Target, a putative pre-16S rRNA nuclease from Pseudomonadota: MPISNPEQLPTTGKIIAFDVGSKTVGLALSDKSRTIASPLKTLKREKWTKDKEIIRQIIEKELVTCAVVGLPLNMMGEETPQTKSCISFAMNVEEAMGIPVLLWDERLSTVSATNALFEQRQGRQTRASKKDIKAQVDSVAAAIFLQAVLEGLRFRGGF

Starting binder: QEEEEEEEEEELRMRLRMLIRILFALREKYRNLVYRLKRASGEGRKRLKAELEALEKEITELQEELVVVYLEMIQRREEREKRKRERDQ

This is the structural model for those sequences.
């Protein structure tokens, strides 16, 4: 079962974060010292059996020891259908990879703010530019919540 | 020079931490306002709706700043690491 207490995570190794959407998954990685989270990429979701092999290769290559999955709770902290889908994704990762998975409260997701900023900086948009921006937005959103997790870990699970 | 770059990156990280903490506190304030709104009627309800809308704008503005600060921090770190690799080769 995924965990909700960051203190239960291994203390060494890289952390991978997943921002799970209906059609895509934004990925981010911490560095080895768990100081900085960086965007990695955005995967187009397919069947789990295909997606898990891509994720397994990343976890093995980067020496990841634990994962974080964002939970899109409503502002009252209640589960939604999207929340249940994200929990299912987290359970799949835990089962397939054999690493602990933390569920992280993402009520204040930065996806909209990130998208607005990138659209402002790009000026007029083409369809190709919008597709690139969306991929960047999803991976950046994953990185920002991973960064918040890293900051919380430095202070023994507190913000 | 490297020490100056690390200090600047650390300042951005501390700013980022502060924004994250503020946003987390505003999330709890939002929850409290929604709870109170469910119990309110009449003019009290209108006032709480206005407060909630103002809070939503504040949260949005802070989220935008958070993204800007994060991207600046990451850009500086990536440039520093790139120069380090080029120097070491």
């Amino acid at each position: 079962m995924p965990i909700s207490n960051p203190e239960q995570l291994p203390t060494t190794g890289k952390i991978i974060a997943f921002d799970v959407g209906s059609k895509t998954v934004g990925l981010a990685l911490s560095d080895k010292s768990r100081t900085i989270a960086s965007p990695l990429k955005t995967l187009k979701r397919e069947k789990w059996t295909k997606d898990k092999e891509i994720i397994r290769q990343i976890i093995e290559k980067e020496l990841v020891t634990c994962a974080v999955v964002g939970l899109p709770l409503n502002m009252m902290g209640e589960e939604t259908p999207q929340t249940k889908s994200c929990i299912s994704f987290a359970m799949n990762v835990e089962e397939a990879m054999g690493i602990p998975v933390l569920l992280w409260d993402e009520r204040l997701s930065t996806v909209s703010a990130t998208n607005a900023l990138f659209e402002q900086r790009q000026g007029r948009q083409t369809r190709a530019s919008k597709k690139d921006i969306k991929a960047q937005v999803d991976s950046v959103a994953a990185a920002i919540f991973l960064q918040a997790v890293l900051e919380g870990l430095r202070f023994r699970g507190g913000f | 020079q490297e020490e100056e770059e690390e200090e600047e990156e650390e300042e951005l990280r501390m700013r980022l931490r502060m924004l994250i903490r503020i946003l987390f506190a505003l999330r709890e304030k939002y929850r409290n306002l929604v709870y109170r709104l469910k119990r309110a009627s009449g003019e009290g309800r209108k006032r709480l709706k206005a407060e909630l809308e103002a809070l939503e704008k504040e949260i949005t503005e802070l989220q935008e700043e958070l993204v800007v600060v994060y991207l600046e921090m990451i850009q500086r770190r990536e440039e520093r690491e790139k120069r380090k690799r080029e120097r070491d080769q």

All structures, and all gains, losses and neutral effects described here, were computed rather than measured.

## Step 1: L16N/R17E

L16N/R17E was expected to weaken the complex greatly. On the binder's first helix, L16 had rested against target Q147, while R17 had formed a salt bridge with target E151. Neither replacement kept a steady contact, and binder R27 also lost its salt bridge to target D105. Putting a negative charge near E151 probably hurt, although the two changes could not be separated.

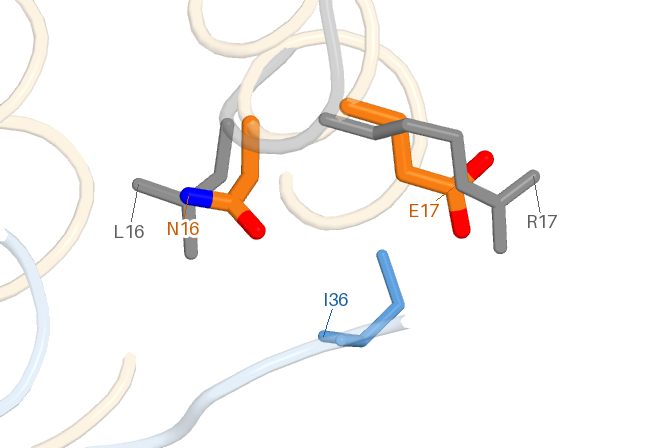
L16N/R17E near target I36, with the old binder laid onto the new pose; in the close-ups, old side chains are gray, new ones orange and target residues blue. The close-ups each come from a single predicted structure, whose polar contacts are dashed; the text goes by what most predictions agree on, which may be fewer bonds.

## Step 2: R21K

The R21K variant showed essentially unchanged predicted binding. R21, on the first helix, had no stable partner. Lysine kept the positive charge and reached target F155, while binder Y70 lost contact with target V140. The starting design remained the running best.

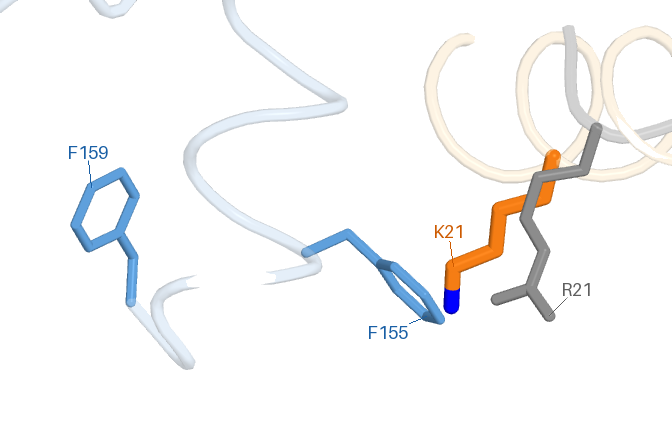
R21K with target F155 and F159.

## Step 3: R21A

Modelling R21A suggested that it neither helped nor hurt binding, and it was not kept. Like arginine, alanine made no steady target contact. Together with step 2, this implied that position 21 needed neither length nor charge in this design.

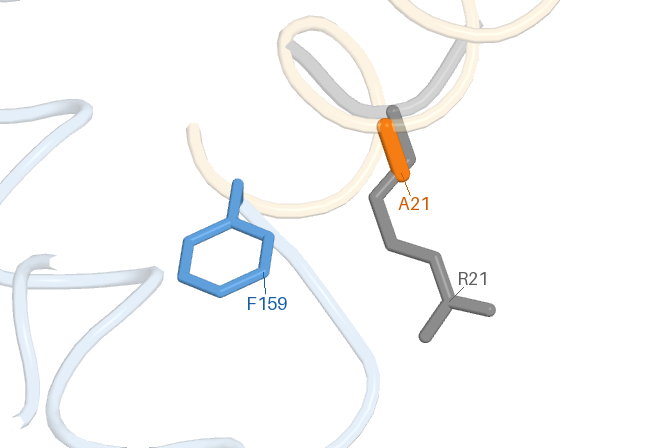
R21A with target F159.

## Step 4: I20R/V67L

The predicted outcome of I20R/V67L was a loss of binding. Binder I20 had lain against target A148 and E151, whereas arginine met Q147. On the second helix, V67 had nestled among target T110, A113, T114, L117 and I144. Leucine kept only L117 and moved toward V111, V137 and V140. The binder shifted, and R27 replaced R17 as the salt-bridge partner of target E151. Either larger side chain might have been too bulky for the original fit.

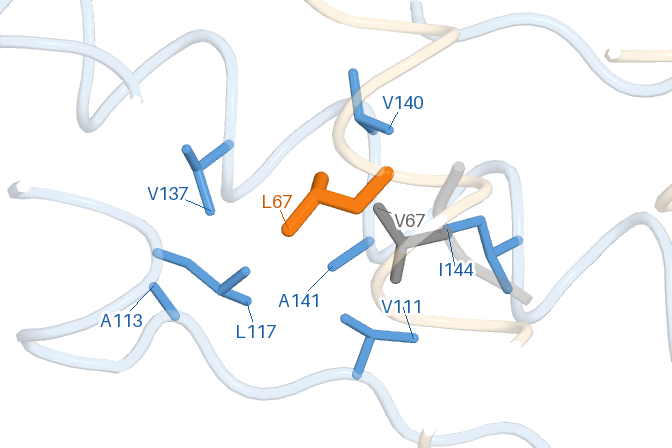
V67L among target V111, A113, L117, V137, V140, A141 and I144.

## Step 5: Q63E

For Q63E, the computed affinity declined sharply. Q63, on the second helix, had hydrogen-bonded to the backbone of target L108. Glutamate bonded to target S112 instead, and the binder lost the contacts of R27 with target D105 and of V67 with target T114. A glutamine amide can donate a hydrogen bond, which a carboxylate cannot, so this may have removed an anchor that the design relied on in this setting.

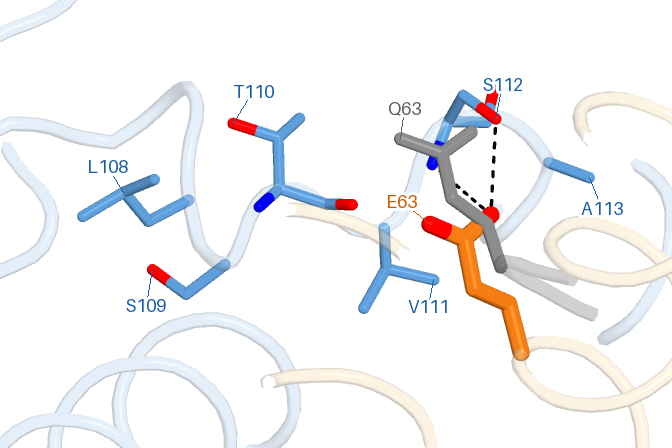
Q63E beside target residues L108 through A113.

## Step 6: V67N

V67N was expected to weaken the complex. Asparagine gave up valine's snug, largely nonpolar surroundings and only grazed target V140 and I144. The binder moved, making new contacts elsewhere but losing the R27 salt bridge to target D105 and the Q63 bond to target L108. Asparagine is not much larger than valine, so its polarity was the likelier problem.

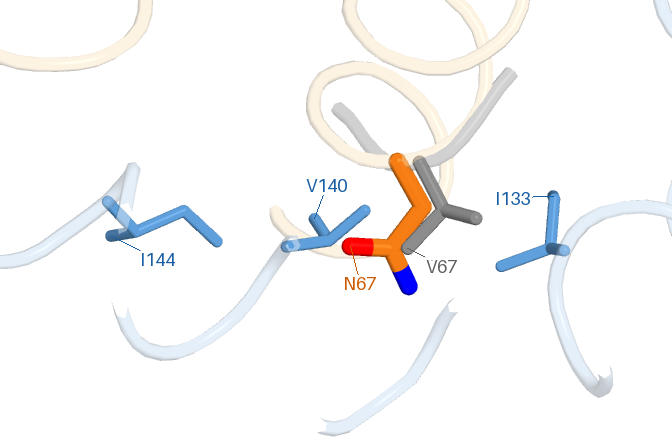
V67N near target I133, V140 and I144, with the old binder laid onto the new pose.

## Step 7: Y70E

The Y70E variant showed much reduced binding in the model. Y70, on the second helix, had set its ring against target V140, A143 and I144 and hydrogen-bonded to the backbone of A37. Glutamate retained only I144. A shorter, charged side chain was probably a poor substitute for one that combined nonpolar packing with a polar tip.

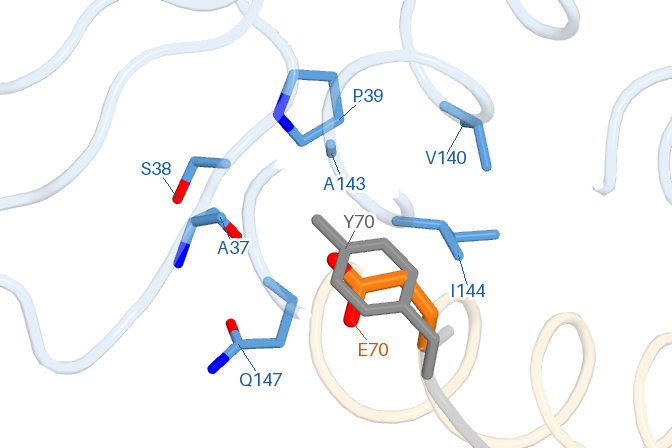
Y70E with target A37, S38, P39, V140, A143, I144 and Q147.

## Step 8: Q63L/Y70L

When Q63L/Y70L was modelled, it hurt binding severely. The binder could not be placed with confidence, so no new contacts could be interpreted. Leucine cannot form the side-chain hydrogen bonds that Q63 and Y70 had made to the target backbone, and greater hydrophobicity apparently did not compensate.

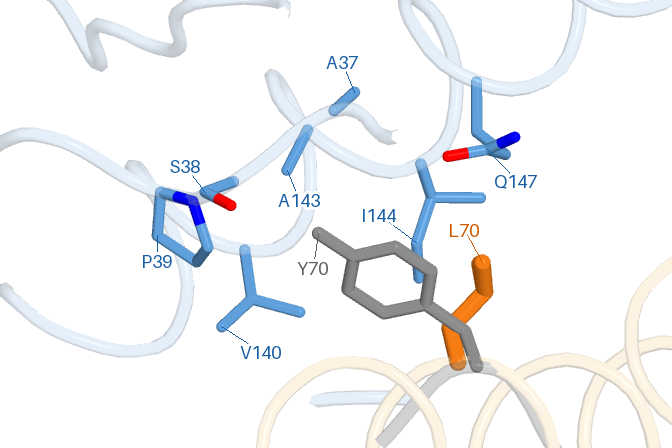
Y70L near target A37, P39, V140, A143 and I144, with the variant laid onto the earlier design's pose.

## Step 9: Y30R/Q63E

The computed outcome of Y30R/Q63E was little or no change. On the first helix, R30 lay against target M75, as tyrosine had. E63 again lacked the bond to target L108 and only brushed S109 and A113. Binder R21 and R31 gained contacts with target F155 and R107, respectively, while R27 lost its salt bridge and I59 left target L108.

Since Q63E alone had been so costly, Y30R appeared to offset it, perhaps by balancing the added negative charge, though the contacts did not show how. The starting design was still the running best.

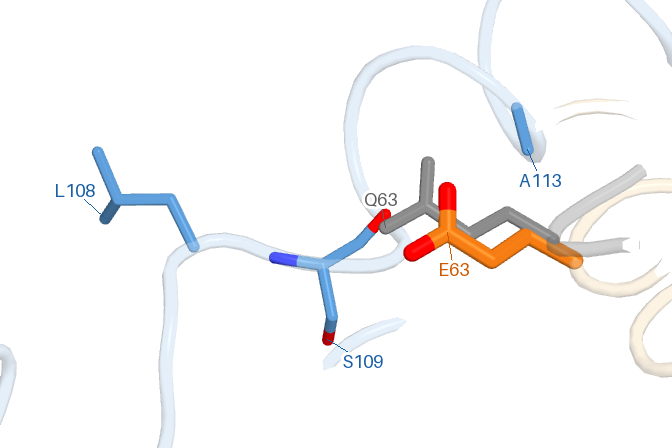
Q63E with target L108, S109 and A113.

## Step 10: E56Q

For E56Q, the predicted affinity improved. E56, on the second helix, had made no lasting contact, whereas glutamine settled against target M75. Binder R17 also came into contact with target R154. The change removed a charge while preserving size, and a neutral amide is probably easier to place beside a nonpolar methionine. E56Q became the running best and the basis for subsequent changes.

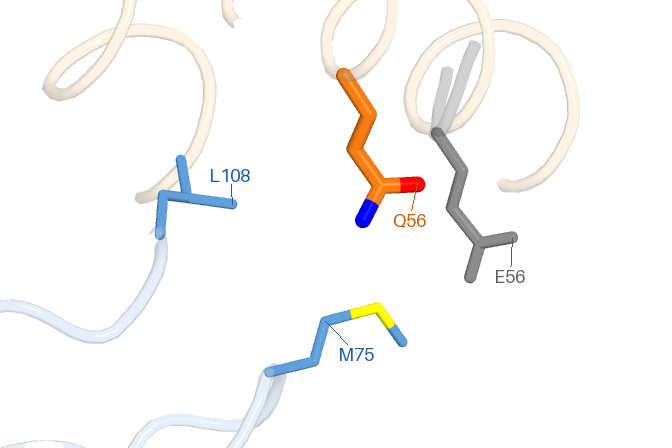
E56Q with target M75 and L108.

## Step 11: K38I/R77M

K38I/R77M was expected to weaken the complex substantially. In the running best, binder K38 had touched target M76 and hydrogen-bonded to its backbone, while binder R77 had bonded to the backbone of target P39. The variant yielded no reliable bound arrangement. Both replacements removed a positive hydrogen-bond donor, suggesting that at least one of these outlying residues helped position the binder.

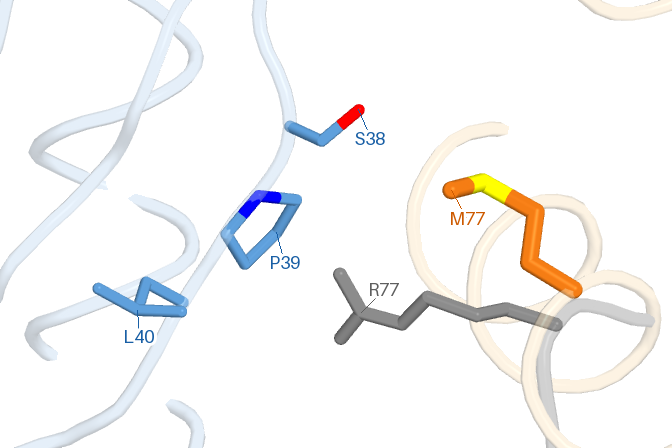
R77M near target S38, P39 and L40, with the variant laid onto the earlier design's pose.

## Step 12: I20L/V34D

The I20L/V34D variant showed far poorer predicted binding. Binder I20 had touched target I144, Q147, A148 and E151, but leucine kept only Q147. Farther along the first helix, V34 had rested on target M76, and aspartate found no steady partner. The binder slid, breaking the R17 salt bridge to target E151. Either a charge facing methionine or the altered branching at position 20 could have been responsible.

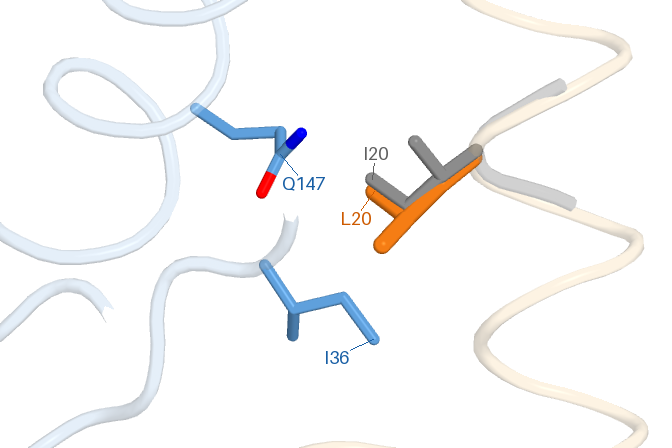
I20L near target I36 and Q147, with the old binder laid onto the new pose.

## Step 13: R13E/L16V

R13E/L16V hurt binding when evaluated computationally. Both first-helix positions kept their partners: target I36 for position 13, and I36 and Q147 for position 16. However, binder R17 lost contact with target R154, and Y70 lost a hydrogen bond it had made to the backbone of target A143 in the running best. The local contacts did not explain the decline, and the charge reversal and the smaller side chain both remained possible causes.

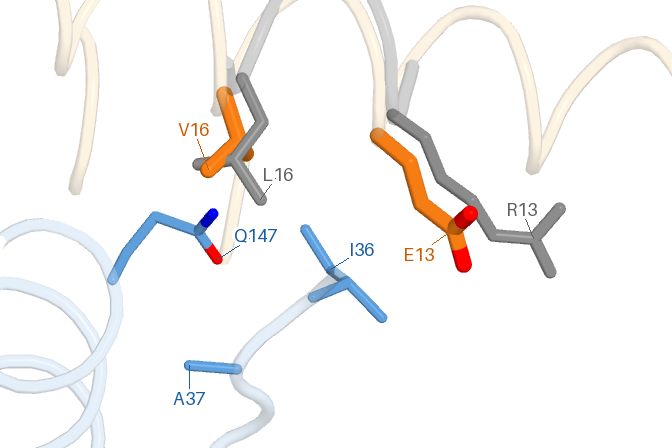
R13E/L16V with target I36, A37 and Q147.

## Step 14: Q63S/L71F

The predicted outcome of Q63S/L71F was a large loss. Serine gave up glutamine's bond to target L108 and its contact with T110, only skimming A113. On the second helix, F71 kept leucine's contact with target F118 and added V140. The binder shifted, however, and I20 left target I144. Serine may have been too short or phenylalanine too large; the extra aromatic contact did not rescue the pair.

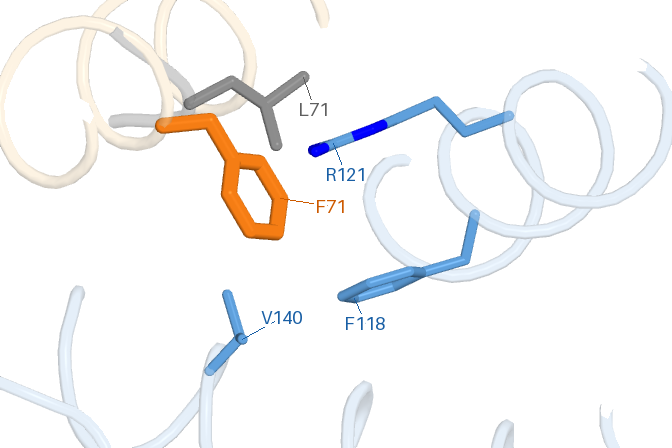
L71F with target F118, R121 and V140, with the old binder laid onto the new pose.

## Step 15: R27F/Y70F

For R27F/Y70F, the modelled affinity fell steeply. R27 had formed a salt bridge with target D105 and hydrogen bonds to the backbone of D105 and L108. Phenylalanine offered only packing, against target M75, R107 and L108. F70 stayed on target A143 and I144 and reached Q147, but lacked tyrosine's backbone bonds and its contacts with A37, P39 and V140. The binder shifted, plausibly because polar bonds had helped fix its orientation.

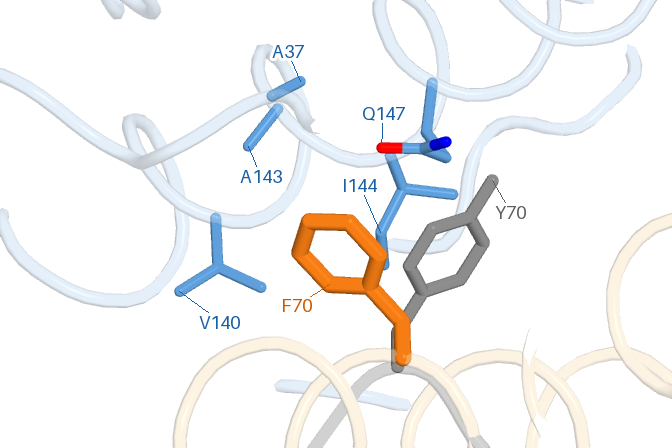
Y70F with target A37, V140, A143, I144 and Q147, with the old binder laid onto the new pose.

## Step 16: L16D/Y70F

L16D/Y70F was expected to leave the complex much weaker. Aspartate lost leucine's contact with target I36 and hardly reached Q147. F70 again lay against target A143, I144 and Q147 without hydrogen bonds. Two poor results with Y70F suggested that the hydroxyl mattered, but each included another potentially damaging change, here a charge at a packing position.

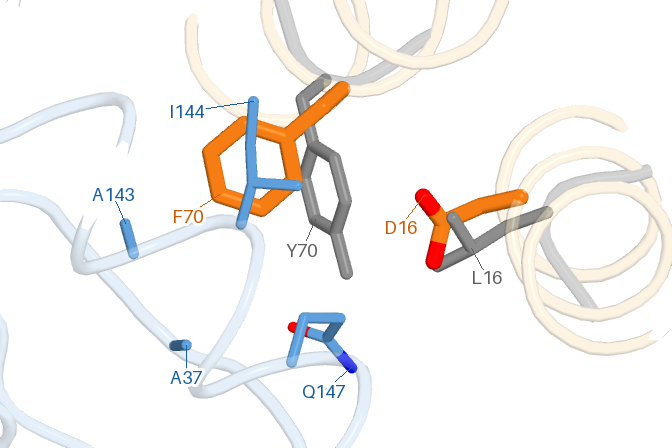
L16D/Y70F with target A37, A143, I144 and Q147, with the old binder laid onto the new pose.

## Step 17: R13K/I20T

The R13K/I20T variant showed improved predicted binding. K13 preserved the positive charge and the contact with target I36. T20 kept target Q147, A148 and E151 but released I144. Binder R21, F24 and R31 gained contacts with target E151, A148 and R107, respectively, while R17 left target R154 and Y30 left target M75.

Threonine is β-branched like isoleucine, unlike the arginine and leucine tried earlier, and its smaller, more polar side chain may have suited this partly polar surface. Neither change was tested alone, so neither could be given the credit. Both were carried into the running best.

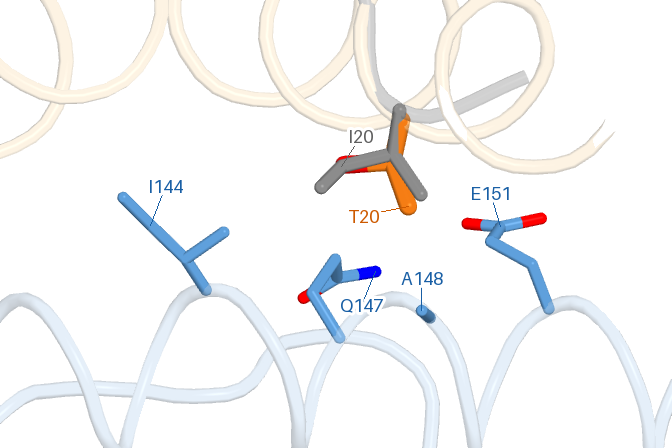
I20T with target I144, Q147, A148 and E151.

## The final design

The best design overall carried R13K/I20T/E56Q. It was predicted to bind far better than the starting design, with a confidently modelled interface.

Final binder: QEEEEEEEEEELKMRLRMLTRILFALREKYRNLVYRLKRASGEGRKRLKAELEALQKEITELQEELVVVYLEMIQRREEREKRKRERDQ

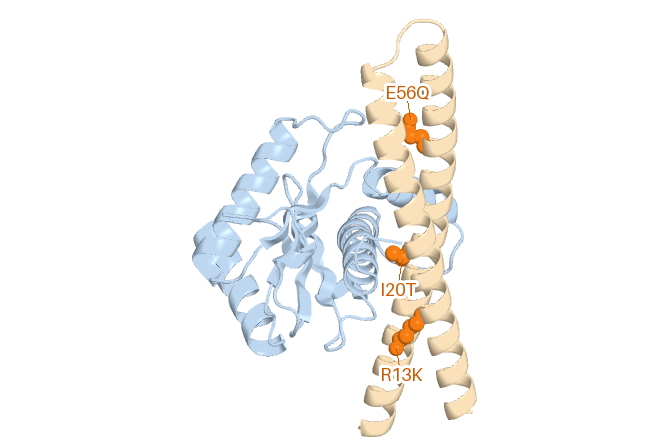
The final complex, with the target pale blue, the binder pale orange and the side chains that differ from the start as orange spheres.

## What the predictions favored

On the binder's second helix, the predictions favored a compact nonpolar V67 against target T114 and L117, and Y70 packing on V140, A143 and I144 while bonding to the backbone of A37 and A143. Neutral glutamines suited position 56, beside target M75, and position 63, bonded to L108, although glutamate at 63 was tolerated alongside Y30R.

Evidence for the remaining positions came from paired changes and was less certain. It favored R17 and R27 opposite target E151 and D105, and the donors K38 and R77 at the backbone of target M76 and P39. It also favored nonpolar L16, V34 and L71 against target I36, M76 and F118, respectively, with a positive residue at 13 and a small β-branched one at 20. Position 21 tolerated both substitutions tried.

The changes to avoid were charged or polar residues at the nonpolar packing positions 16, 34 and 67, extra bulk at 20 or 67, and replacement of Y70 or the other hydrogen-bond donors with side chains unable to make their bonds.